The target is acyl carrier protein phosphodiesterase from Gammaproteobacteria.

Target sequence: MNWLAHTLLSKNNIEYQLGNVLADPLRGAAWKGASQSLIEGMKMHKAIDKFTDKHPVLTLSKSKLGSKGHLKGVVLDLLYDHFLSQNWQAYCRYDLTDFLLVFNRKAFVSSRDYPDKAKRIVSRMAETNLLGNYQTFNGLIIALERIDQRLSARTHARETATQYLPVLEQHYDDLKADFTAFFPELVVYFKNHQLGSANNHCLL

Starting nanobody binder, numbered sequentially: EVQLVESGGGLVQAGGSLGLSCSASGLTISDYSNGWYRQAPGKQREFVARINRYGTLYYADTVKGRFTISRDNAKNTVYLQMNSLKPEDTAVYYCSSPSIDLGDYWGQGTLVTVSS

Here is the predicted structure of the unmutated complex.
Amino acid sequence: MNWLAHTLLSKNNIEYQLGNVLADPLRGAAWKGASQSLIEGMKMHKAIDKFTDKHPVLTLSKSKLGSKGHLKGVVLDLLYDHFLSQNWQAYCRYDLTDFLLVFNRKAFVSSRDYPDKAKRIVSRMAETNLLGNYQTFNGLIIALERIDQRLSARTHARETATQYLPVLEQHYDDLKADFTAFFPELVVYFKNHQLGSANNHCLL
Amino acid sequence: EVQLVESGGGLVQAGGSLGLSCSASGLTISDYSNGWYRQAPGKQREFVARINRYGTLYYADTVKGRFTISRDNAKNTVYLQMNSLKPEDTAVYYCSSPSIDLGDYWGQGTLVTVSS
């Protein structure tokens, strides 16, 4: 799952949500003086990724993208956030626009005193409303293009994220069905997890 | 005190229609996202329809084309028109006005029973 899902699969606490988002770019390592809630969010991120990577539905979805490729996982994470965006009202009590307005505002304020790398990541995410860009298929294309812009020249020559667009279109409905089967199980996993919560969240 | 009061529930035959209303007092519904949710016995509560504070409409796939949400800000009331009803639409229907900044409000629910 990508950053949008991680903000939703979180306690209703901005430090927890930011820990859940920052886990990958900070390689799971919080800084000295990071709040306990941020550290818990980073740990929840790892638990979500472990549950997701082991799940049979994710194996099935990856197989639909082909037998080879190093970018299949990251492409699928973005596609699942796209499906989450399109059906947001089924999983969150709040409208996506309002959820992100509050998240971006709180994230910007809360990150003022973060170390430079974390502050820069959060500020850019909040200022560009990055998490709000997954709702359309065109928004998904743009997200895949951003991955390709970050690839080394050697990697780009061998594999791109955008090369999966034809197979994503071909299997769009099948992959959406996989998400629809998978995501409720991940929600239950979060609600029952000792680092998660049954009631302190924005989920339905 | 804030109150959301649902009305219009009842028994209807499959293929029939039913209109639900949600009257709000103590809040201004146009400041909130307004929605309908339902819960069948032994199942989790599920989303049915929402109208956000910008007027955008959302529907669950299971009701799209059959149900219509609307809002009358002057009457401070949210409506759900349900057409082509099926037995699987049988549930307690709740109206809700959630706001991440202002708090979440729920009605007590109204029972809709669709007989085959």
């Amino acid at each position: 799952m990508n950053w949008l899902a991680h903000t939703l699969l979180s306690k209703n606490n901005i430090e927890y949500q930011l820990g859940n988002v920052l886990a990958d770019p900070l390689r799971g390592a919080a800084w000295k003086g990071a709040s306990q809630s941020l550290i818990e969010g980073m740990k929840m991120h790892k638990a979500i990724d472990k549950f997701t990577d082991k799940h049979p539905v994710l194996t099935l979805s990856k197989s639909k993208l082909g037998s080879k490729g190093h970018l299949k996982g990251v492409v699928l994470d973005l596609l699942y956030d796209h499906f989450l965006s399109q059906n947001w009202q089924a999983y969150c009590r709040y409208d996506l626009t309002d959820f992100l307005l509050v998240f971006n505002r709180k994230a910007f304020v809360s990150s003022r005193d973060y170390p430079d790398k974390a502050k820069r990541i959060v500020s850019r995410m909040a200022e560009t409303n990055l998490l709000g860009n997954y709702q359309t298929f065109n928004g998904l294309i743009i997200a895949l293009e951003r991955i390709d812009q970050r690839l080394s020249a050697r990697t780009h020559a061998r594999e791109t994220a955008t090369q999966y667009l034809p197979v994503l279109e071909q299997h769009y409905d099948d992959l959406k069905a996989d998400f629809t089967a998978f995501f409720p199980e991940l929600v239950v996993y979060f609600k029952n997890h000792q680092l998660g919560s049954a009631n302190n969240h924005c989920l339905l | 005190e804030v109150q959301l009061v649902e009305s219009g529930g009842g028994l209807v035959q499959a293929g029939g229609s039913l209109g639900l209303s949600c009257s709000a007092s103590g809040l201004t519904i146009s400041d909130y996202s307004n929605g309908w949710y339902r819960q069948a016995p032994g199942k989790q509560r599920e989303f049915v329809a929402r109208i956000n504070r910008y007027g955008t409409l959302y529907y669950a796939d299971t009701v799209k084309g059959r149900f219509t949400i609307s809002r009358d800000n002057a009457k401070n009331t949210v409506y759900l028109q349900m057409n082509s009803l099926k037995p699987e639409d049988t549930a307690v229907y709740y109206c809700s006005s959630p706001s991440i900044d202002l708090g979440d409000y729920w009605g007590q629910g109204t029972l809709v029973t669709v007989s085959s």

All structures and binding effects described here are computed predictions, not laboratory measurements.

What happens with the binder substitutions Y to N at position 58 and I to V at position 100? The tyrosine rests against target Q89, and the isoleucine against target Y94, F99 and V102.

Prediction: A large loss, so the starting design remains the running best. No reliable binding arrangement emerges. Both side chains shrink and may cover the target less well, but their effects cannot be separated.

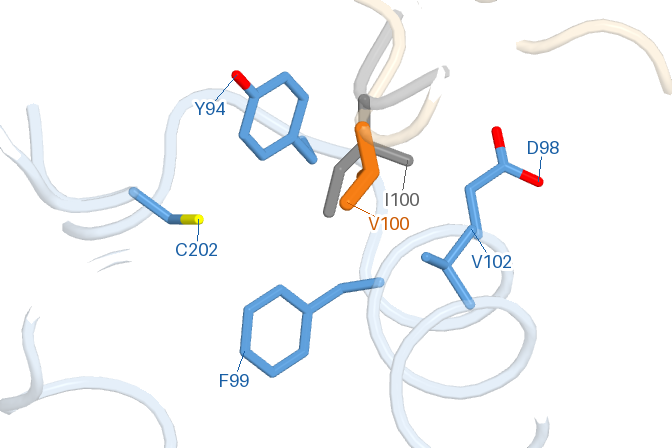
I to V at position 100 (old side chain gray, new orange), with target Y94, F99 and V102 in blue. In every panel, a dashed line is a polar contact in that particular model; the text counts only contacts that most of the models share.

In the binder's CDR3 loop, P98 lies against target R93 and Y94. How does P to E at position 98 fare?

Prediction: A gain, making this candidate the running best. Glutamate keeps both contacts and adds a salt bridge to target R93. That charge pairing probably outweighs the packing lost around target Q89 and A90.

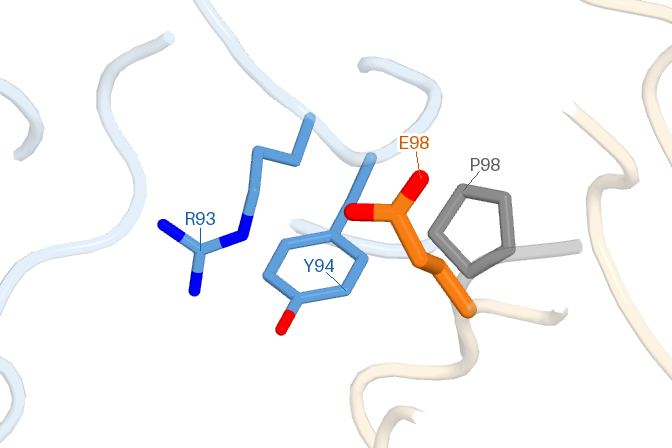
P to E at position 98, beside target R93 and Y94.

Binder D104, in CDR3, forms a salt bridge with target R93 and both packs against and hydrogen-bonds to target Y94. What does D to T at position 104 do?

Prediction: It brings a large loss and is dropped. The binder's placement becomes uncertain, plausibly because neutral threonine cannot replace the salt bridge.

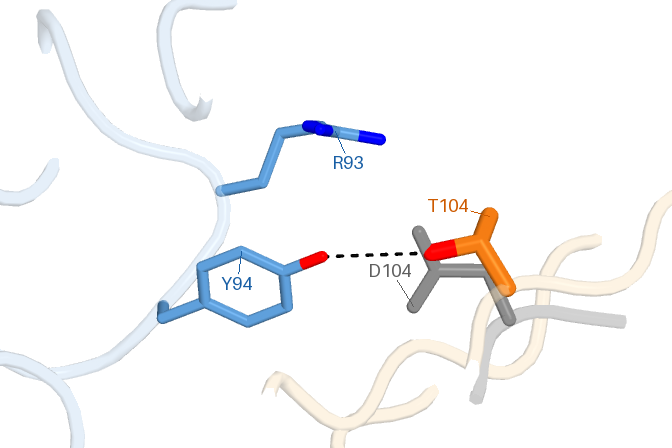
D to T at position 104, beside target R93 and Y94.

Another CDR3 aspartate forms a salt bridge with target R105. What follows from D to N at position 101?

Prediction: Essentially no change, and the running best stands. Asparagine gives up the bridge and only grazes target V102, suggesting that this charge pair contributes little here.

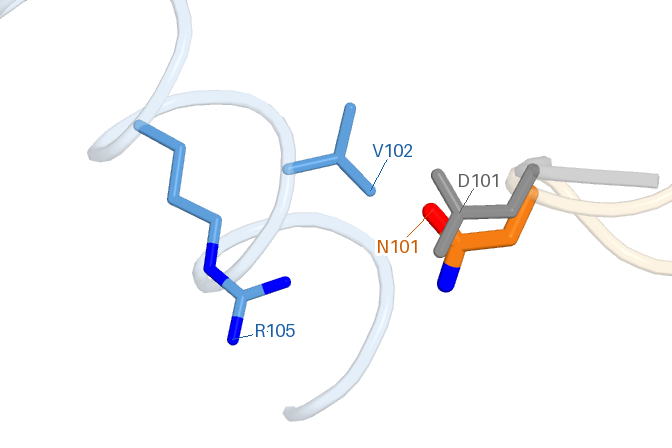
D to N at position 101, near target V102 and R105.

In CDR2, binder R50 touches target R93 and hydrogen-bonds to its backbone, while binder R53 pairs with target D98. What about R to Q at position 50 with R to Y at position 53?

Prediction: A large loss rules this candidate out. It has no dependable modelled fit. Removing both positive side chains may cost the backbone bond, the salt bridge or both.

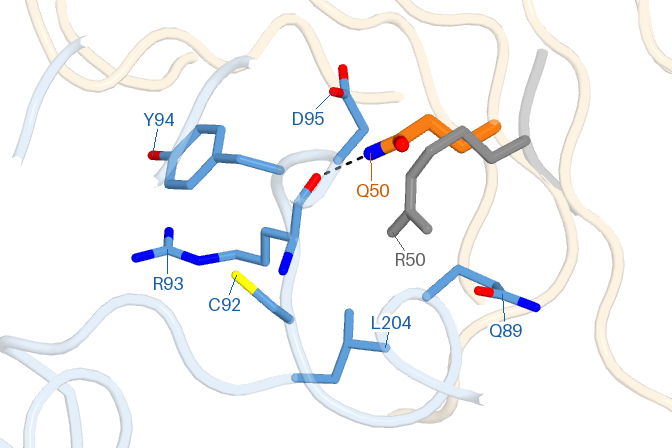
R to Q at position 50, near target Q89, C92 and R93.

Target D98 forms a salt bridge with binder R53 and a hydrogen bond with binder Y54. How do R to K at position 53 and Y to Q at position 54 fare in CDR2?

Prediction: A gain, and both substitutions are carried forward. Lysine preserves the bridge, glutamine just brushes target D95, and binder R50 loses its bond to the target R93 backbone. These contacts do not explain the improvement.

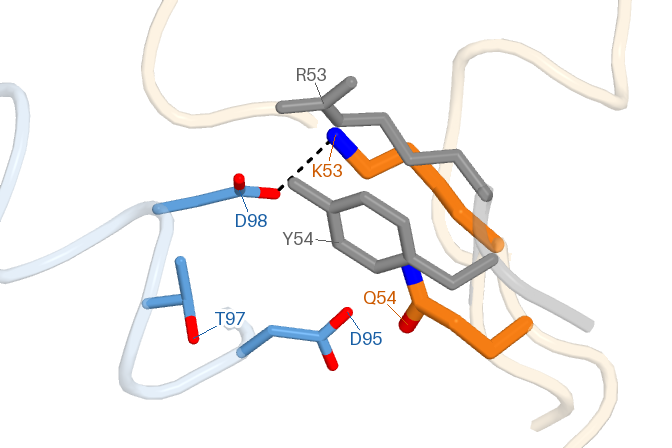
R to K at position 53 and Y to Q at position 54, near target D95, T97 and D98.

Binder E98 lies against target R93 and pairs with its charge. What comes of reverting E to P at position 98?

Prediction: A loss, so glutamate stays. Proline touches target R93 and Y94 without a salt bridge, and among other shifts, binder S33 replaces N52 in bonding to target D95. The result again points to the value of an acid beside target R93.

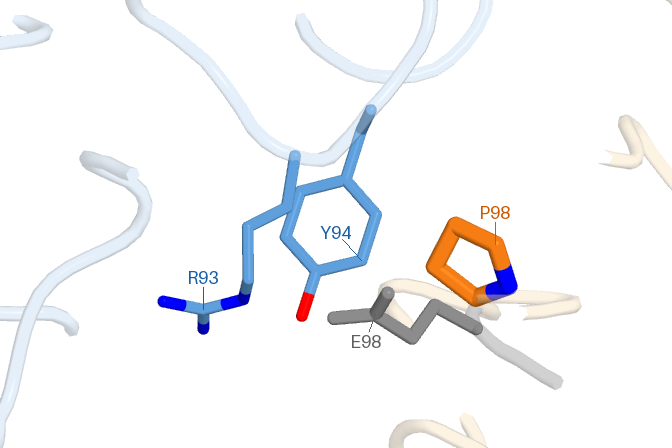
E to P at position 98, beside target R93 and Y94.

Binder S33 in CDR1 skims target R93 and D95, while binder I100 in CDR3 nestles against target Y94, D98, F99 and V102. What do S to N at position 33 and I to R at position 100 bring?

Prediction: A loss, and neither is kept. Asparagine hydrogen-bonds to target D95 and the R93 backbone. Arginine bonds to target N12 but leaves F99 and approaches the positive K106. Repulsion and poorer nonpolar packing may outweigh the new bonds, though neither substitution is tested alone.

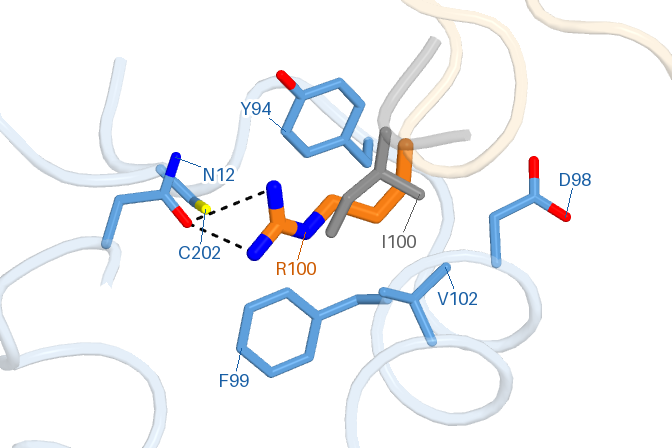
I to R at position 100, near target N12, Y94, F99 and V102.

What is the effect of D to Y at position 104, where the binder's aspartate engages target R93 and Y94?

Prediction: The loss is large, and aspartate stays. No trustworthy complex emerges. Since small threonine and bulky tyrosine both fare badly, the missing charge is a likelier cause than size alone.

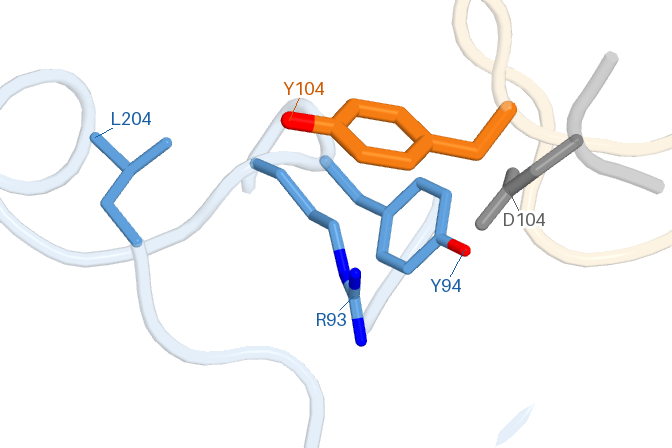
D to Y at position 104, near target R93, Y94 and L204.

Binder K53 makes a salt bridge with target D98. How does K to N at position 53 compare?

Prediction: A loss, leaving the running best unchanged. Shorter, neutral asparagine makes only glancing contact with target D95 and D98, so reach and positive charge both seem useful here.

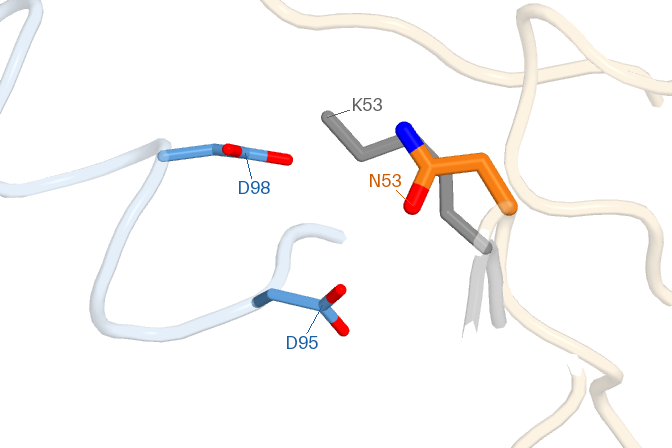
K to N at position 53, near target D95 and D98.

Binder R50 now hydrogen-bonds to the target's Q89 side chain and its backbone at Q89 and C92, while binder K53 pairs with target D98. What results from R to N at position 50 with K to Y at position 53?

Prediction: This candidate suffers a large loss and is set aside. The binder cannot be placed reliably, perhaps because asparagine is too short for the backbone bonds and tyrosine offers no positive charge.

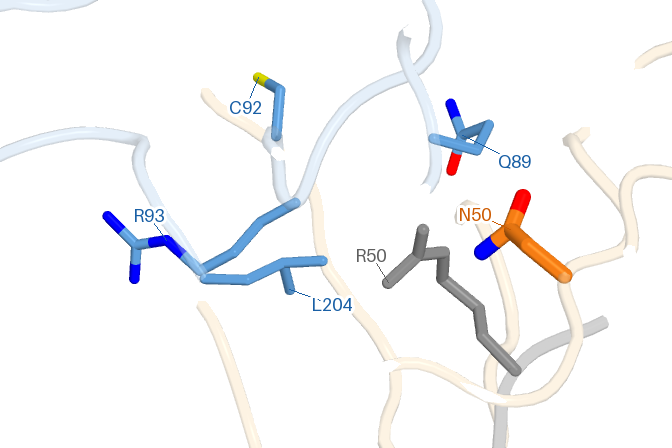
R to N at position 50, near target Q89, C92 and R93.

What if R to N at position 50 comes instead with Y to V at position 58? In CDR2, the arginine bonds to target Q89 and C92, and the tyrosine leans on Q89.

Prediction: Another large loss, with nothing carried forward. Asparagine finds no consistent partner, although valine touches target Q89 and A90, and binder T56 reaches target Q89. The added packing apparently cannot replace arginine's hydrogen bonds, though losing the aromatic ring may also matter.

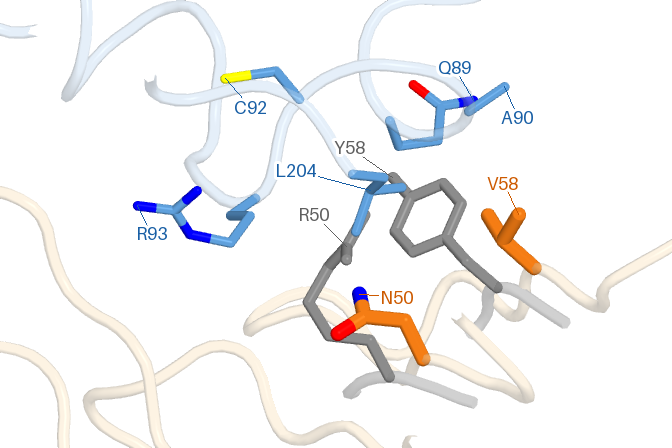
R to N at position 50 and Y to V at position 58, near target Q89, A90 and C92.

How do E to I at position 98 and I to H at position 100 fare? The glutamate pairs with target R93, and the original isoleucine covers target Y94, D98, F99 and V102.

Prediction: The running best stands, as the pair gives a large loss. No convincing fit is found. Removing a salt bridge and placing a polar ring on a mostly nonpolar patch could each contribute.

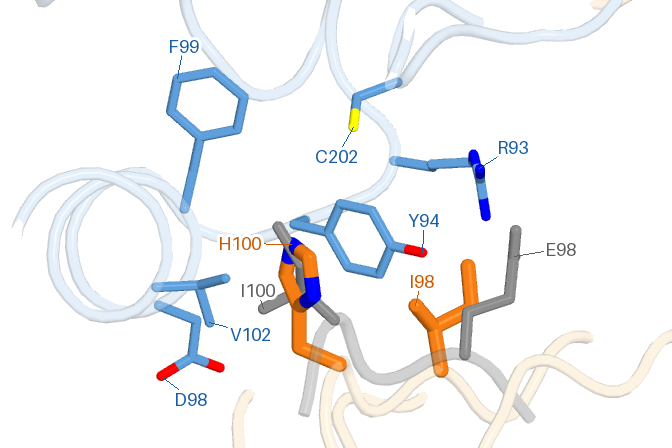
E to I at position 98 and I to H at position 100, near target R93, Y94, F99 and V102.

Binder S33 lightly contacts target R93 and D95, and binder R50 bonds to target Q89 and C92. What follows from S to R at position 33 with R to L at position 50?

Prediction: A large loss, and both are discarded. The complex is too uncertain to interpret. Leucine's side chain cannot donate hydrogen bonds, and an arginine in CDR1 does not appear to compensate.

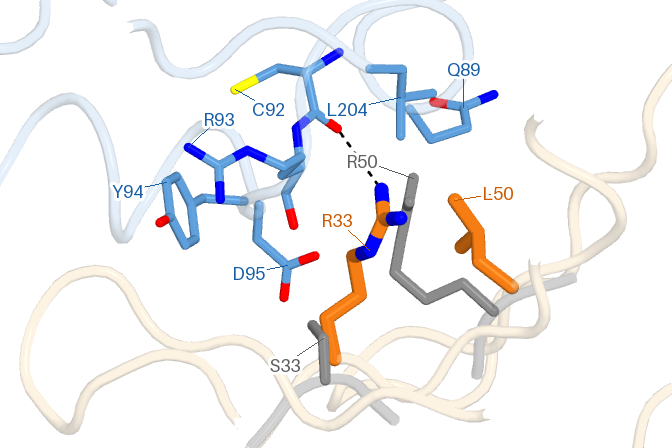
S to R at position 33 and R to L at position 50, near target Q89, C92, R93 and D95.

Binder E98 and D101 form salt bridges with target R93 and R105, respectively. What do E to R at position 98 and D to I at position 101 do?

Prediction: They cause a large loss and are not kept. Isoleucine touches target D98. Arginine lies against target Y94 and R93, bringing like charges together, and binder D104 loses its bridge to target R93. Since neutralizing position 101 alone is tolerated, the charge reversal is the likelier cause, though isoleucine may contribute.

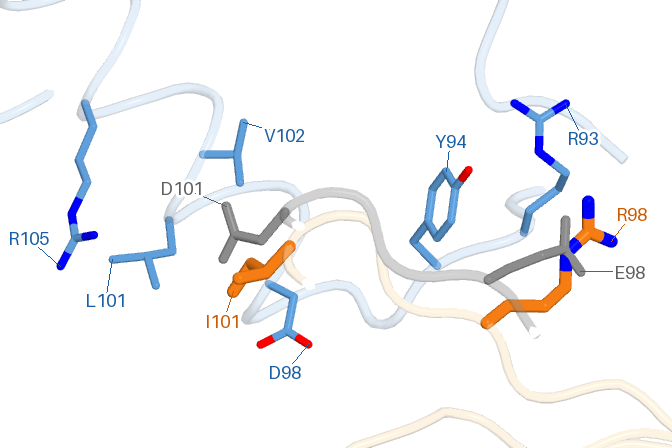
E to R at position 98 and D to I at position 101, near target R93, Y94, D98 and R105.

What about I to F at position 100 with D to W at position 101? The isoleucine sits on the patch around target F99, and the aspartate pairs with target R105.

Prediction: A large loss leaves the running best in place. The binder has no credible docked position, possibly because adjacent bulky rings crowd CDR3 against the target helix.

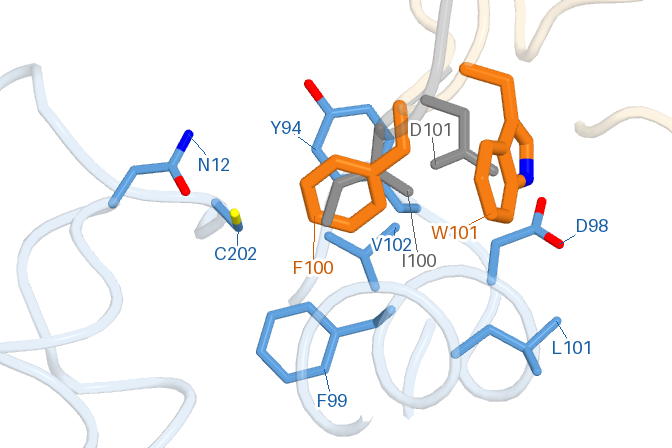
I to F at position 100 and D to W at position 101, near target Y94, F99, L101 and V102.

Binder Y58 rests on target Q89, and binder D101 pairs with target R105. How do Y to F at position 58 and D to E at position 101 fare?

Prediction: A gain, and this candidate becomes the running best. Phenylalanine keeps the target Q89 contact without a hydroxyl. Glutamate retains the salt bridge and also packs against target V102. Its extra reach may help, but neither substitution can be credited alone.

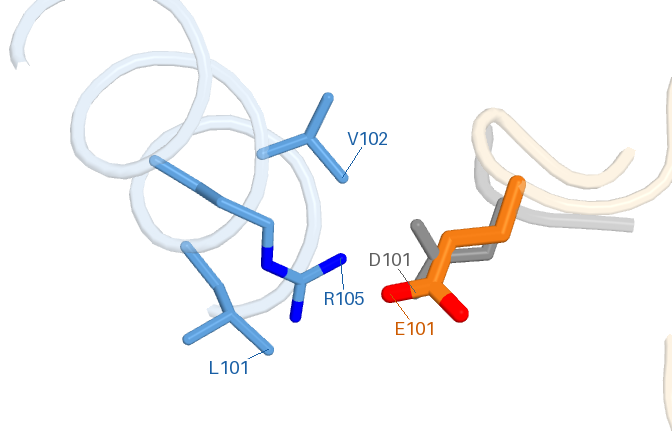
D to E at position 101, near target L101, V102 and R105.

That candidate is the best overall: EVQLVESGGGLVQAGGSLGLSCSASGLTISDYSNGWYRQAPGKQREFVARINKQGTLFYADTVKGRFTISRDNAKNTVYLQMNSLKPEDTAVYYCSSESIELGDYWGQGTLVTVSS

It carries K53, Q54, F58, E98 and E101, giving a large predicted gain over the start, with moderate confidence in the modelled interface.

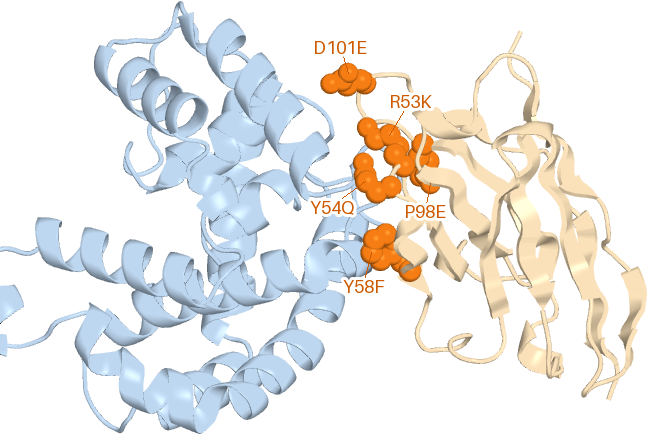
The final complex, with the target pale blue, the binder pale orange and the substituted side chains as orange spheres.

Against this target, the predictions favor acids at binder positions 98 and 104, both pairing with target R93, and a medium-sized nonpolar isoleucine at binder position 100, covering target Y94, F99 and V102. In CDR2, they favor arginine at 50 for the target backbone at Q89 and C92, a positive side chain at 53 for target D98, and an aromatic ring at 58 against target Q89. The preferences at 50, 58 and 100 are less certain, since these positions change only alongside others.

Binder position 101 tolerates neutral asparagine, though the best design uses glutamate to reach target V102 and R105. Binder N52 bonds to target D95, and framework Y37 and F47 rest on target L204, but none is varied. The predictions argue against placing positive charge near target R93 or K106, neutralizing binder positions 50, 53, 98 or 104, and putting large rings at binder positions 100 and 101 together.